Edits to a helical minibinder against a surface-adhesin E family protein

A loop tryptophan, lying between a run of acidic residues and the hydrophobic side chains of nearby strands, is the most distinctive residue of the site studied here. The target was a surface-adhesin E family protein from Novosphingobium sp., and the binder was an 85-residue minibinder. None of these binders was made or assayed, and all structures and outcomes are computed.

Target sequence: MRIIKILAAAAVLQLCLAQPALADEPNWVRVTNSDNGESEHWIDSTSLKRKGDLVSYRERAEINDSDTDWASVIAFSQINCKTSMVHPVQLNITYTNGKSETVDNPDPEDWNAIEPDSVGSDIRDYVCKS

Starting binder: MSEEEEREIIRRFIVEIAKEAANELKREADENGFDEEEKKRVKKIIEQIILAARLLKSSSDEISAEFIDEYIPFLLLLLFYLSFQ

Predicted starting complex, target first:
């Protein structure tokens, strides 16, 4: 009996992991661009998760800069709206040759100040409003 | 101390140096700011370091490749951070 219940639970977990991606569609909102116009910054408005002062969200940077191999980045990030600090959790980098990689932040204490009048401050203003 | 234990100590030391260098650069940017030309130069240097690390990794044994994998994430996150300044 216990083996059958364990196998049934494992099968349900595998079905949950195999769910089609149609359940969640992003809604990319363009929030700002860099001062030199070489990057555009978007936030997935459906990804905003609020817990006290913390907001977790997905962001996308589209990069048009001939001096870098980066074409775009999708990042999962957190902002502390009280302290004005940001923590990038995970990056998915797409390079100009079409290859991509995922990078997890190895430092859970990597919180960075958000500079005034910056791309970061525009993102903070968007995710921290209301 | 075994050779394996010695390599683990060196690996942790490299990771801590990379973390401290990234934090120092972030602190300097927070306190003094970087103009756009300074940011471009710093980003280019970091990109060259990452390129060199990846080329070295492709020609390295498994243990040396693990050292390179330990510090590349800090450099990639630093590049991402500089995009927000």
């Amino acid at each position: 009996m216990r083996i059958i219940k364990i196998l049934a639970a494992a099968a349900v977990l595998q079905l949950c992991l195999a769910q089609p991606a149609l359940a969640d569609e992003p809604n990319w909102v363009r929030v700002t661009n860099s001062d030199n116009g070489e990057s555009e910054h978007w936030i997935d408005s459906t990804s905003l998760k609020r817990k006290g002062d913390l907001v977790s969200y997905r962001e996308r940077a589209e990069i048009n800069d001939s001096d870098t191999d980066w074409a775009s980045v999708i990042a999962f990030s957190q902002i502390n709206c009280k302290t004005s600090m940001v923590h990038p959790v995970q990056l998915n980098i797409t390079y100009t040759n079409g290859k991509s990689e995922t990078v997890d932040n190895p430092d859970p204490e990597d919180w960075n100040a958000i500079e005034p009048d910056s791309v970061g401050s525009d993102i903070r203003d968007y995710v921290c409003k209301s | 101390m075994s050779e394996e234990e010695e390599r683990e100590i060196i690996r942790r030391f490299i990771v801590e140096i990379a973390k401290e260098a990234a934090n120092e650069l972030k602190r300097e940017a927070d306190e003094n700011g970087f103009d756009e030309e300074e940011k471009k130069r710093v980003k280019k240097i970091i990109e060259q370091i990452i390129l060199a690390a990846r080329l070295l990794k492709s020609s390295s044994d498994e243990i040396s490749a693990e050292f390179i994998d330990e510090y590349i994430p800090f450099l990639l996150l630093l590049l991402f951070y500089l995009s927000f300044q």

In the starting model, binder helix 3 laid leucines and phenylalanines against the tryptophan, target W70, and against strand residues including V73, L91 and V103. Helices 1 and 2 presented charged side chains to the surrounding, largely acidic surface. Each design was built from and compared with the template, meaning the best design up to that point. All edits refer to binder positions.

(1) K19R with R54D was predicted to be tolerated, and the template was kept. In helix 1, K19 had formed a salt bridge with target D107, which the arginine only grazed. In helix 2, D54 gave up the bridge to target E101. The binder shifted, and neither ion pair appeared indispensable.

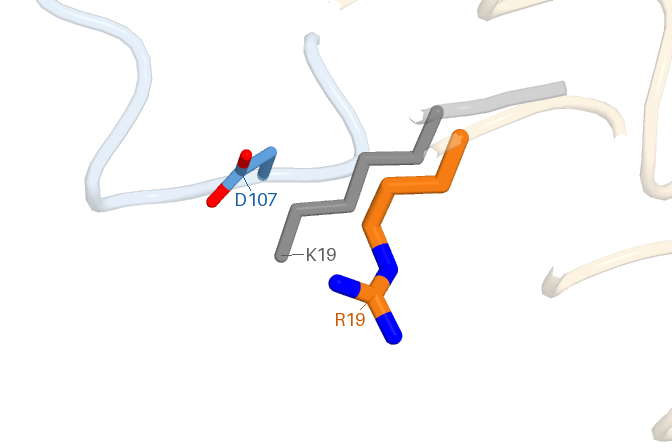
K19R beside target D107, with the old side chain gray, the new one orange and target residues blue. Only one of the repeated predictions is pictured each time, with dashes for its possible hydrogen bonds; the text goes by what most predictions agree on, which may be fewer bonds.

(2) L76H with L77V, both in helix 3, was disfavored by the calculation. H76 stayed against target I93 and V103 but left W70, while the shorter V77 kept target P88 and N105 but lost L91. The pose moved. Poorer coverage of this hydrophobic surface was a plausible cause.

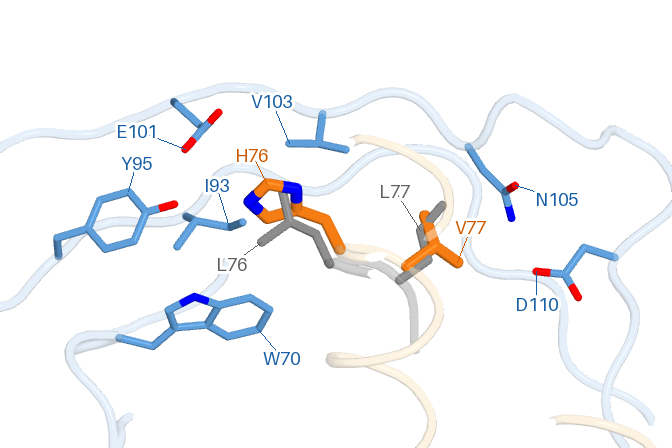
L76H and L77V with target W70, I93, V103 and N105.

(3) The pair L76N and L79Q was predicted to be damaging. N76 still met target W70, I93 and V103, and Q79, also in helix 3, still met W70. Since their neighbors were unchanged, the cost probably came from placing amides, which need hydrogen-bond partners, against nonpolar groups.

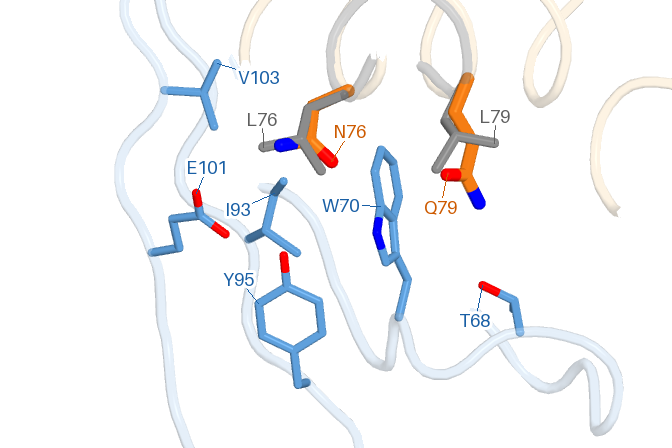
L76N and L79Q with target W70, I93 and V103.

(4) K26Y with E36L made no appreciable difference to the prediction and was not adopted. In helix 1, Y26 lost the lysine's salt bridge to target D110 and hydrogen bond to N112. In helix 2, L36 removed a negative charge near target D35 and rested on N36. The binder moved, and these effects may have offset one another.

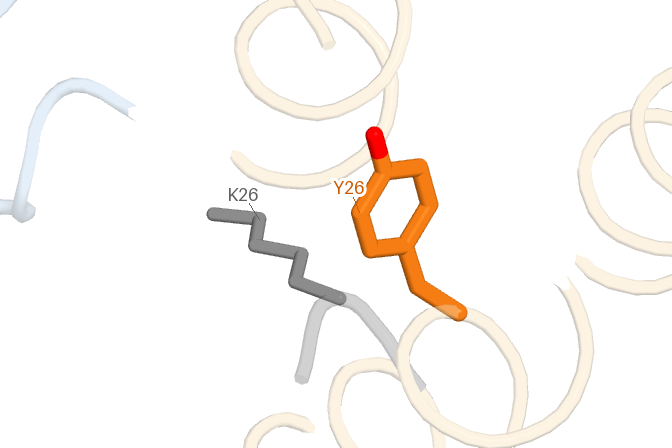
K26Y, with the old binder laid onto the new pose and no target residue near enough to draw.

(5) The calculation disfavored F80L with Q85N. F80 had spanned target E59, W70, V73, A75, P88 and L91 from helix 3, whereas leucine reached only P88 and L91. At the C terminus, N85 lay against target E115 as the glutamine had. The smaller footprint at position 80 was the main visible loss, though its effect was not isolated.

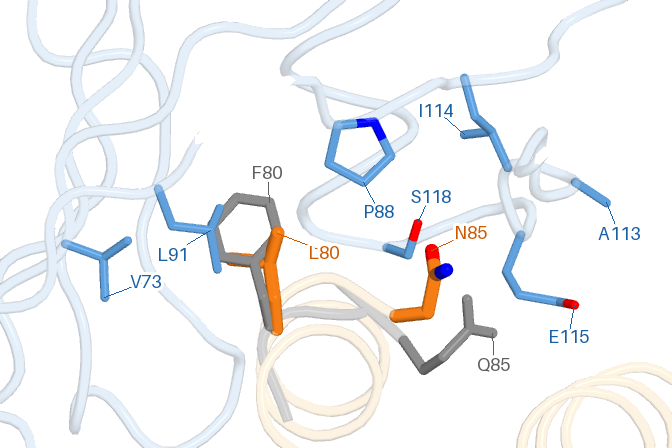
F80L and Q85N with target V73, P88, L91 and E115.

(6) K26L combined with R54E was predicted to be damaging. Neither new residue held a steady contact, so the links to target D110, N112 and E101 disappeared. The pose shifted, and binder K19 also lost target D107. Losing these ion pairs together may have mattered, although other replacements at both positions had been tolerated.

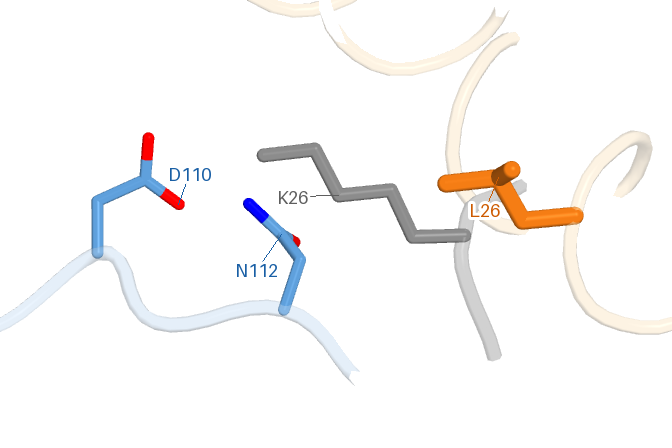
K26L beside target D110 and N112.

(7) F74Y with F80L was predicted to be tolerated, leaving the template unchanged. Y74 in helix 3 rested on target P106, as the phenylalanine had. L80 again touched only target P88 and L91. Leucine was therefore not always costly here, and the contacts did not explain the difference from design 5.

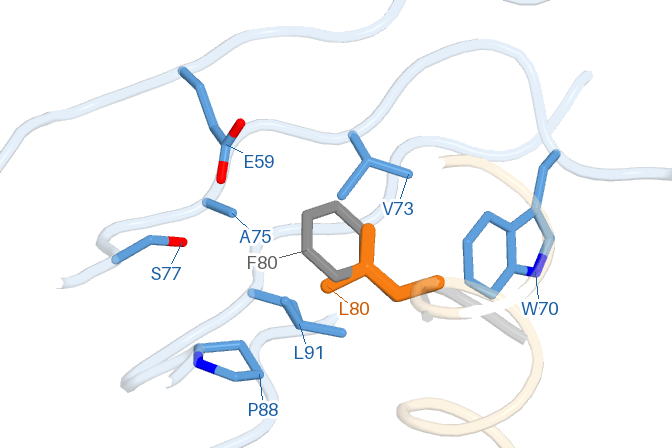
F80L with target W70, V73, A75, P88 and L91.

(8) L79I with Q85N was favored by the calculation and became the template. I79 preserved the nonpolar contact with target W70. N85 remained against target E115 and added a hydrogen bond to the backbone of A113, while binder K40 gained a salt bridge to target D65. These polar gains may have helped, but Q85N had also appeared in the disfavored design 5, so the credit went to the pair.

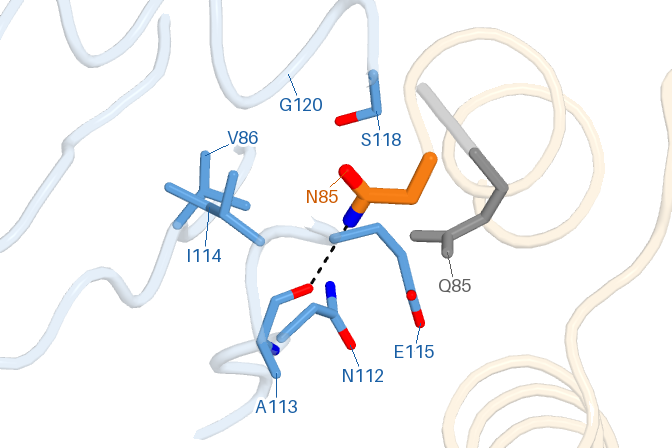
Q85N with target A113, I114 and E115.

(9) For K40H with F80I, the prediction was severely damaging. From helix 2, K40 had formed salt bridges with target E38, D65 and D67, whereas the mostly uncharged histidine merely touched D67. I80 kept target W70, V73 and L91 but lost A75 and P88. Both charge pairing and hydrophobic coverage declined, and either could have dominated.

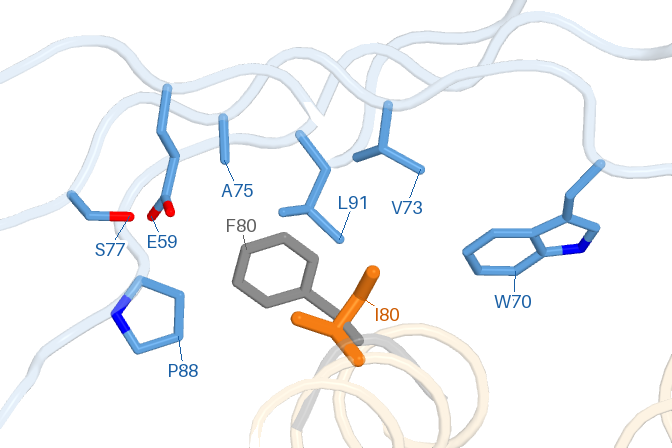
F80I with target W70, V73, A75, P88 and L91.

(10) K26Y with F84G was strongly disfavored by the calculation, which could not place the binder reliably. At the end of helix 3, F84 had nestled among target H41, E59, A61, V119 and I123, with a backbone hydrogen bond to G120. Glycine offers no side chain to fill that space and tends to loosen helices. Because K26Y had been tolerated in design 4, F84G was the likelier cause.

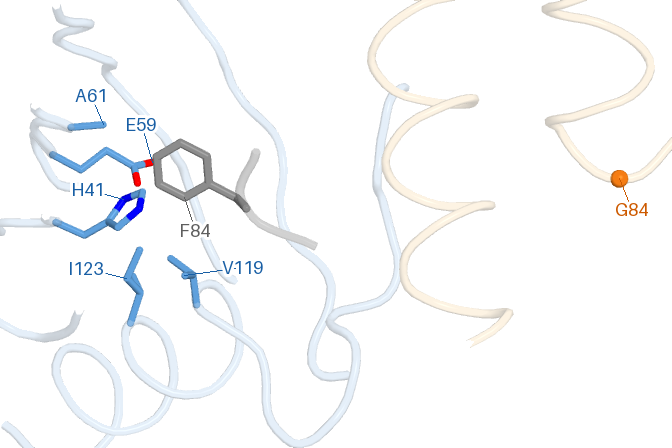
F84G with target H41, E59, A61, V119 and I123, the variant laid onto the earlier design's pose.

(11) Together, L77N and F84Y were predicted to be damaging. N77 lost target P88 and set an amide against L91. Y84 formed hydrogen bonds with target Y57, E59 and S118 and kept the backbone bond to G120, but left H41, A61 and V119. The new polar bonds apparently did not compensate for the altered packing.

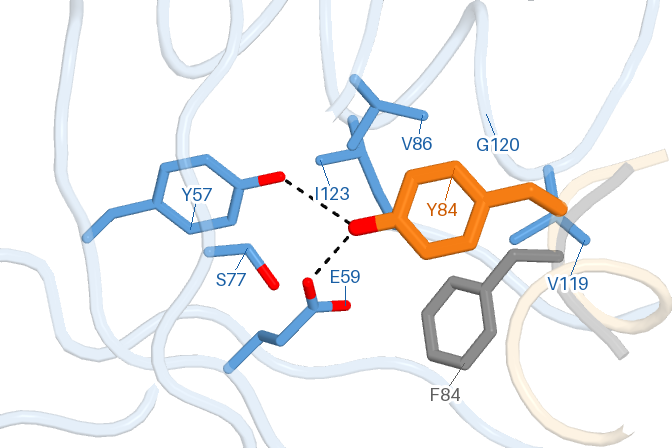
F84Y with target Y57, E59, V119, G120 and I123.

(12) The calculation disfavored K26H with R54K. H26 lost the salt bridge to target D110 and only brushed N112, while K54 retained the bridge to target E101. This pointed toward position 26, although design 4 suggested that its lysine could be spared in some combinations.

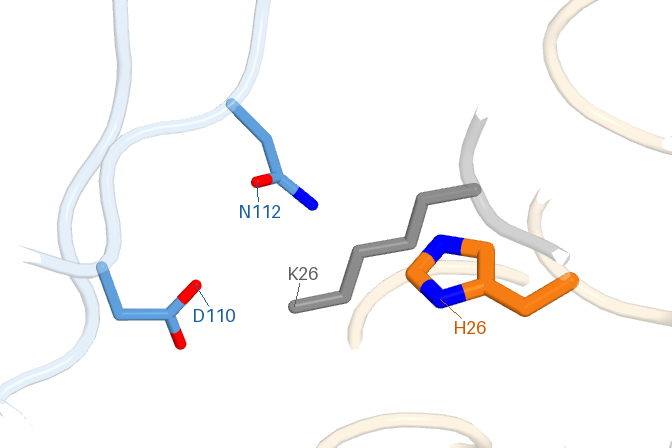
K26H beside target D110 and N112.

(13) K44N with N85I was neutral in the calculation and was not carried forward. K44 in helix 2 had donated a hydrogen bond to the backbone of target D67, which N44 scarcely reached. I85 stayed against target E115 without the bond to A113. Neither hydrogen bond seemed essential.

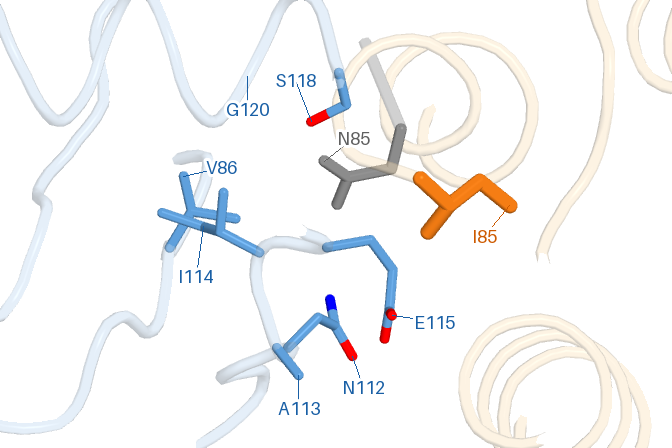
N85I with target A113, I114 and E115.

(14) V15F with L25I, both in helix 1, was predicted to be advantageous and supplied the new template. Valine had made no lasting contact, but F15 reached target P106 and D107, and binder K19 gained a salt bridge to target E109. Position 25 stayed clear of the target. Aromatic rings pack well on proline, making F15 a plausible contributor, though an indirect effect of I25 remained possible.

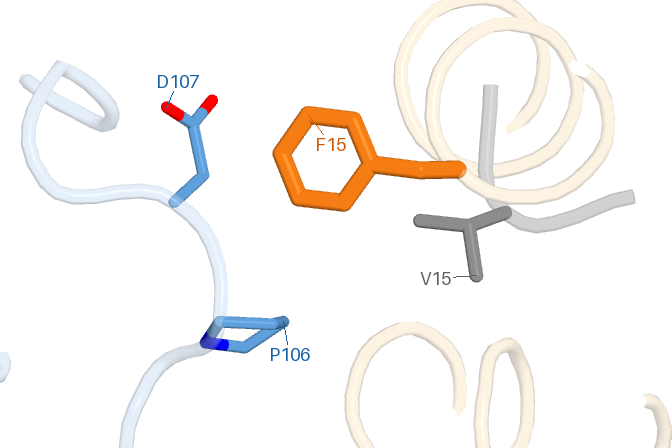
V15F beside target P106 and D107.

(15) F74M with L77F was disfavored by the calculation. M74 remained on target P106, and F77 extended the leucine's footprint to target V89, Q90 and D104. Elsewhere, binder F15 lost target D107 and binder K19 lost target E109. The wider contact at position 77 may have been outweighed by these losses or by the missing ring at 74.

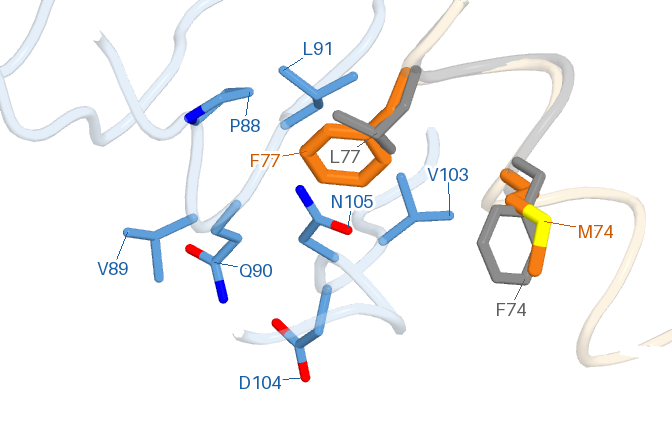
L77F and F74M with target P88, V89, Q90, L91 and V103.

(16) F74R with L77R was predicted to be highly damaging. R74 left target P106. R77 gained a salt bridge to target D110 and a hydrogen bond to the D104 backbone, but abandoned P88, L91 and V103. Binder F15 lost its contacts as well. Despite the acidic surroundings, positive charge seemed a poor substitute for nonpolar packing here.

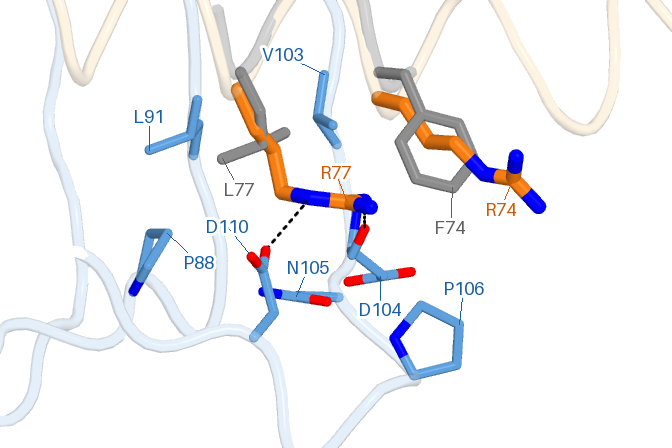
L77R and F74R with target P88, L91, V103, P106 and D110.

(17) The calculation disfavored F15W with F74Y. W15 made no steady contact where phenylalanine had met target P106 and D107, while Y74 stayed on P106. As F74Y had been tolerated in design 7, a poor fit of the bulkier indole was the more probable explanation.

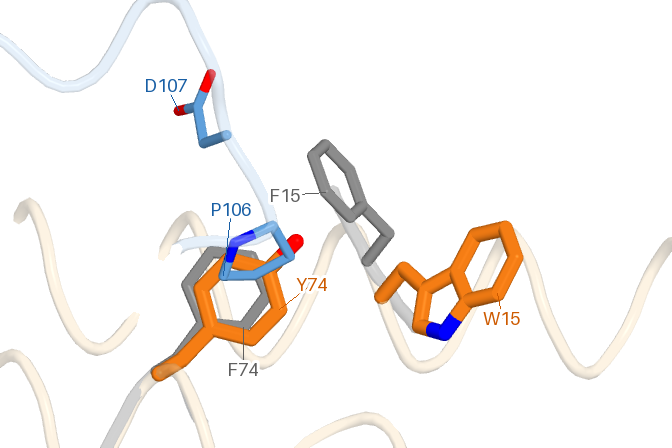
F74Y and F15W beside target P106 and D107.

(18) R11K with D30V, both in helix 1, was predicted to be advantageous and replaced the template. Position 11 had no steady target contact before or after. D30 had placed a negative charge near target E115, whereas V30 packed against that residue, and binder N85 gained a hydrogen bond to its backbone. Relief of repulsion was a reasonable explanation, although the edits were not separated.

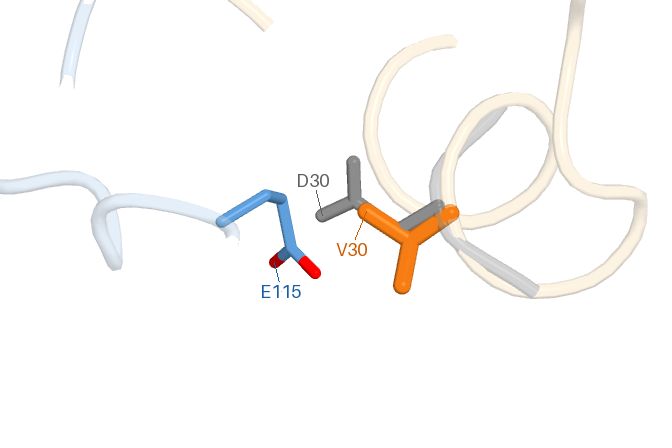
D30V beside target E115.

(19) E47K with L77F was predicted to be tolerated, and the template stood. In helix 2, K47 kept the hydrogen bond to target T68, removed a like charge near D69 and reached W70. F77 spread onto target V89, Q90, D104 and P106. The contacts did not reveal why these apparent gains brought no net benefit.

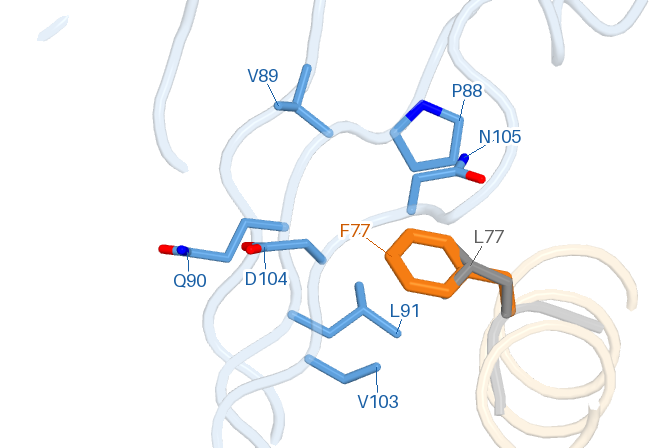
L77F with target P88, V89, Q90, L91 and V103.

Design 18 was the best overall, carrying R11K, V15F, L25I, D30V, L79I and Q85N. It was strongly favored over the starting binder by the calculation, and its interface was predicted with confidence.

Final binder: MSEEEEREIIKRFIFEIAKEAANEIKREAVENGFDEEEKKRVKKIIEQIILAARLLKSSSDEISAEFIDEYIPFLLLLIFYLSFN

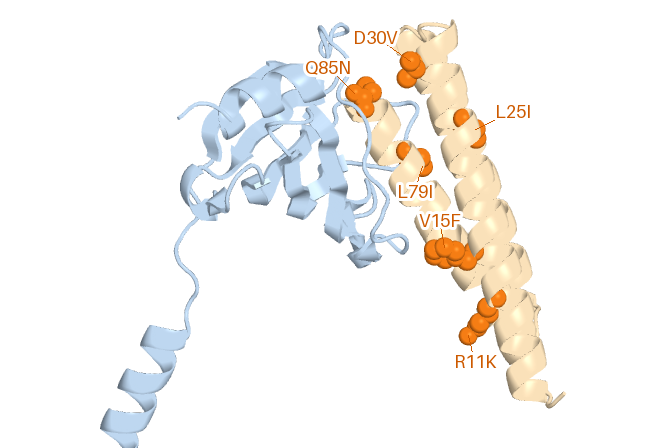
The final complex, with the target pale blue, the binder pale orange and side chains that differ from the start as orange spheres.

The predictions favored an interface carried by a hydrophobic face of binder helix 3. It comprised leucine at 76 against target I93 and V103, leucine at 77 against P88 and L91, isoleucine at 79 against W70, and phenylalanine at 80 over V73, A75, P88 and L91. Phenylalanine at binder position 84 occupied the space beside target V119 and I123. Target P106 was best covered by aromatic rings, with phenylalanine at binder position 15 and phenylalanine, or possibly tyrosine, at 74.

Around this core, the predictions favored complementing the target's acidic loops. The preferred binder had K40 facing target E38, D65 and D67, K26 facing D110, and uncharged V30 and N85 beside E115. The salt bridges of binder K19 and R54 appeared more dispensable.

On this evidence, a binder should avoid polar or charged residues at 76 and 77, glycine at 84, tryptophan at 15 and probably an acid at 30. Extra hydrogen bonds or a broader footprint did not by themselves improve the prediction. Because every design paired edits, these preferences for individual positions remain inferences.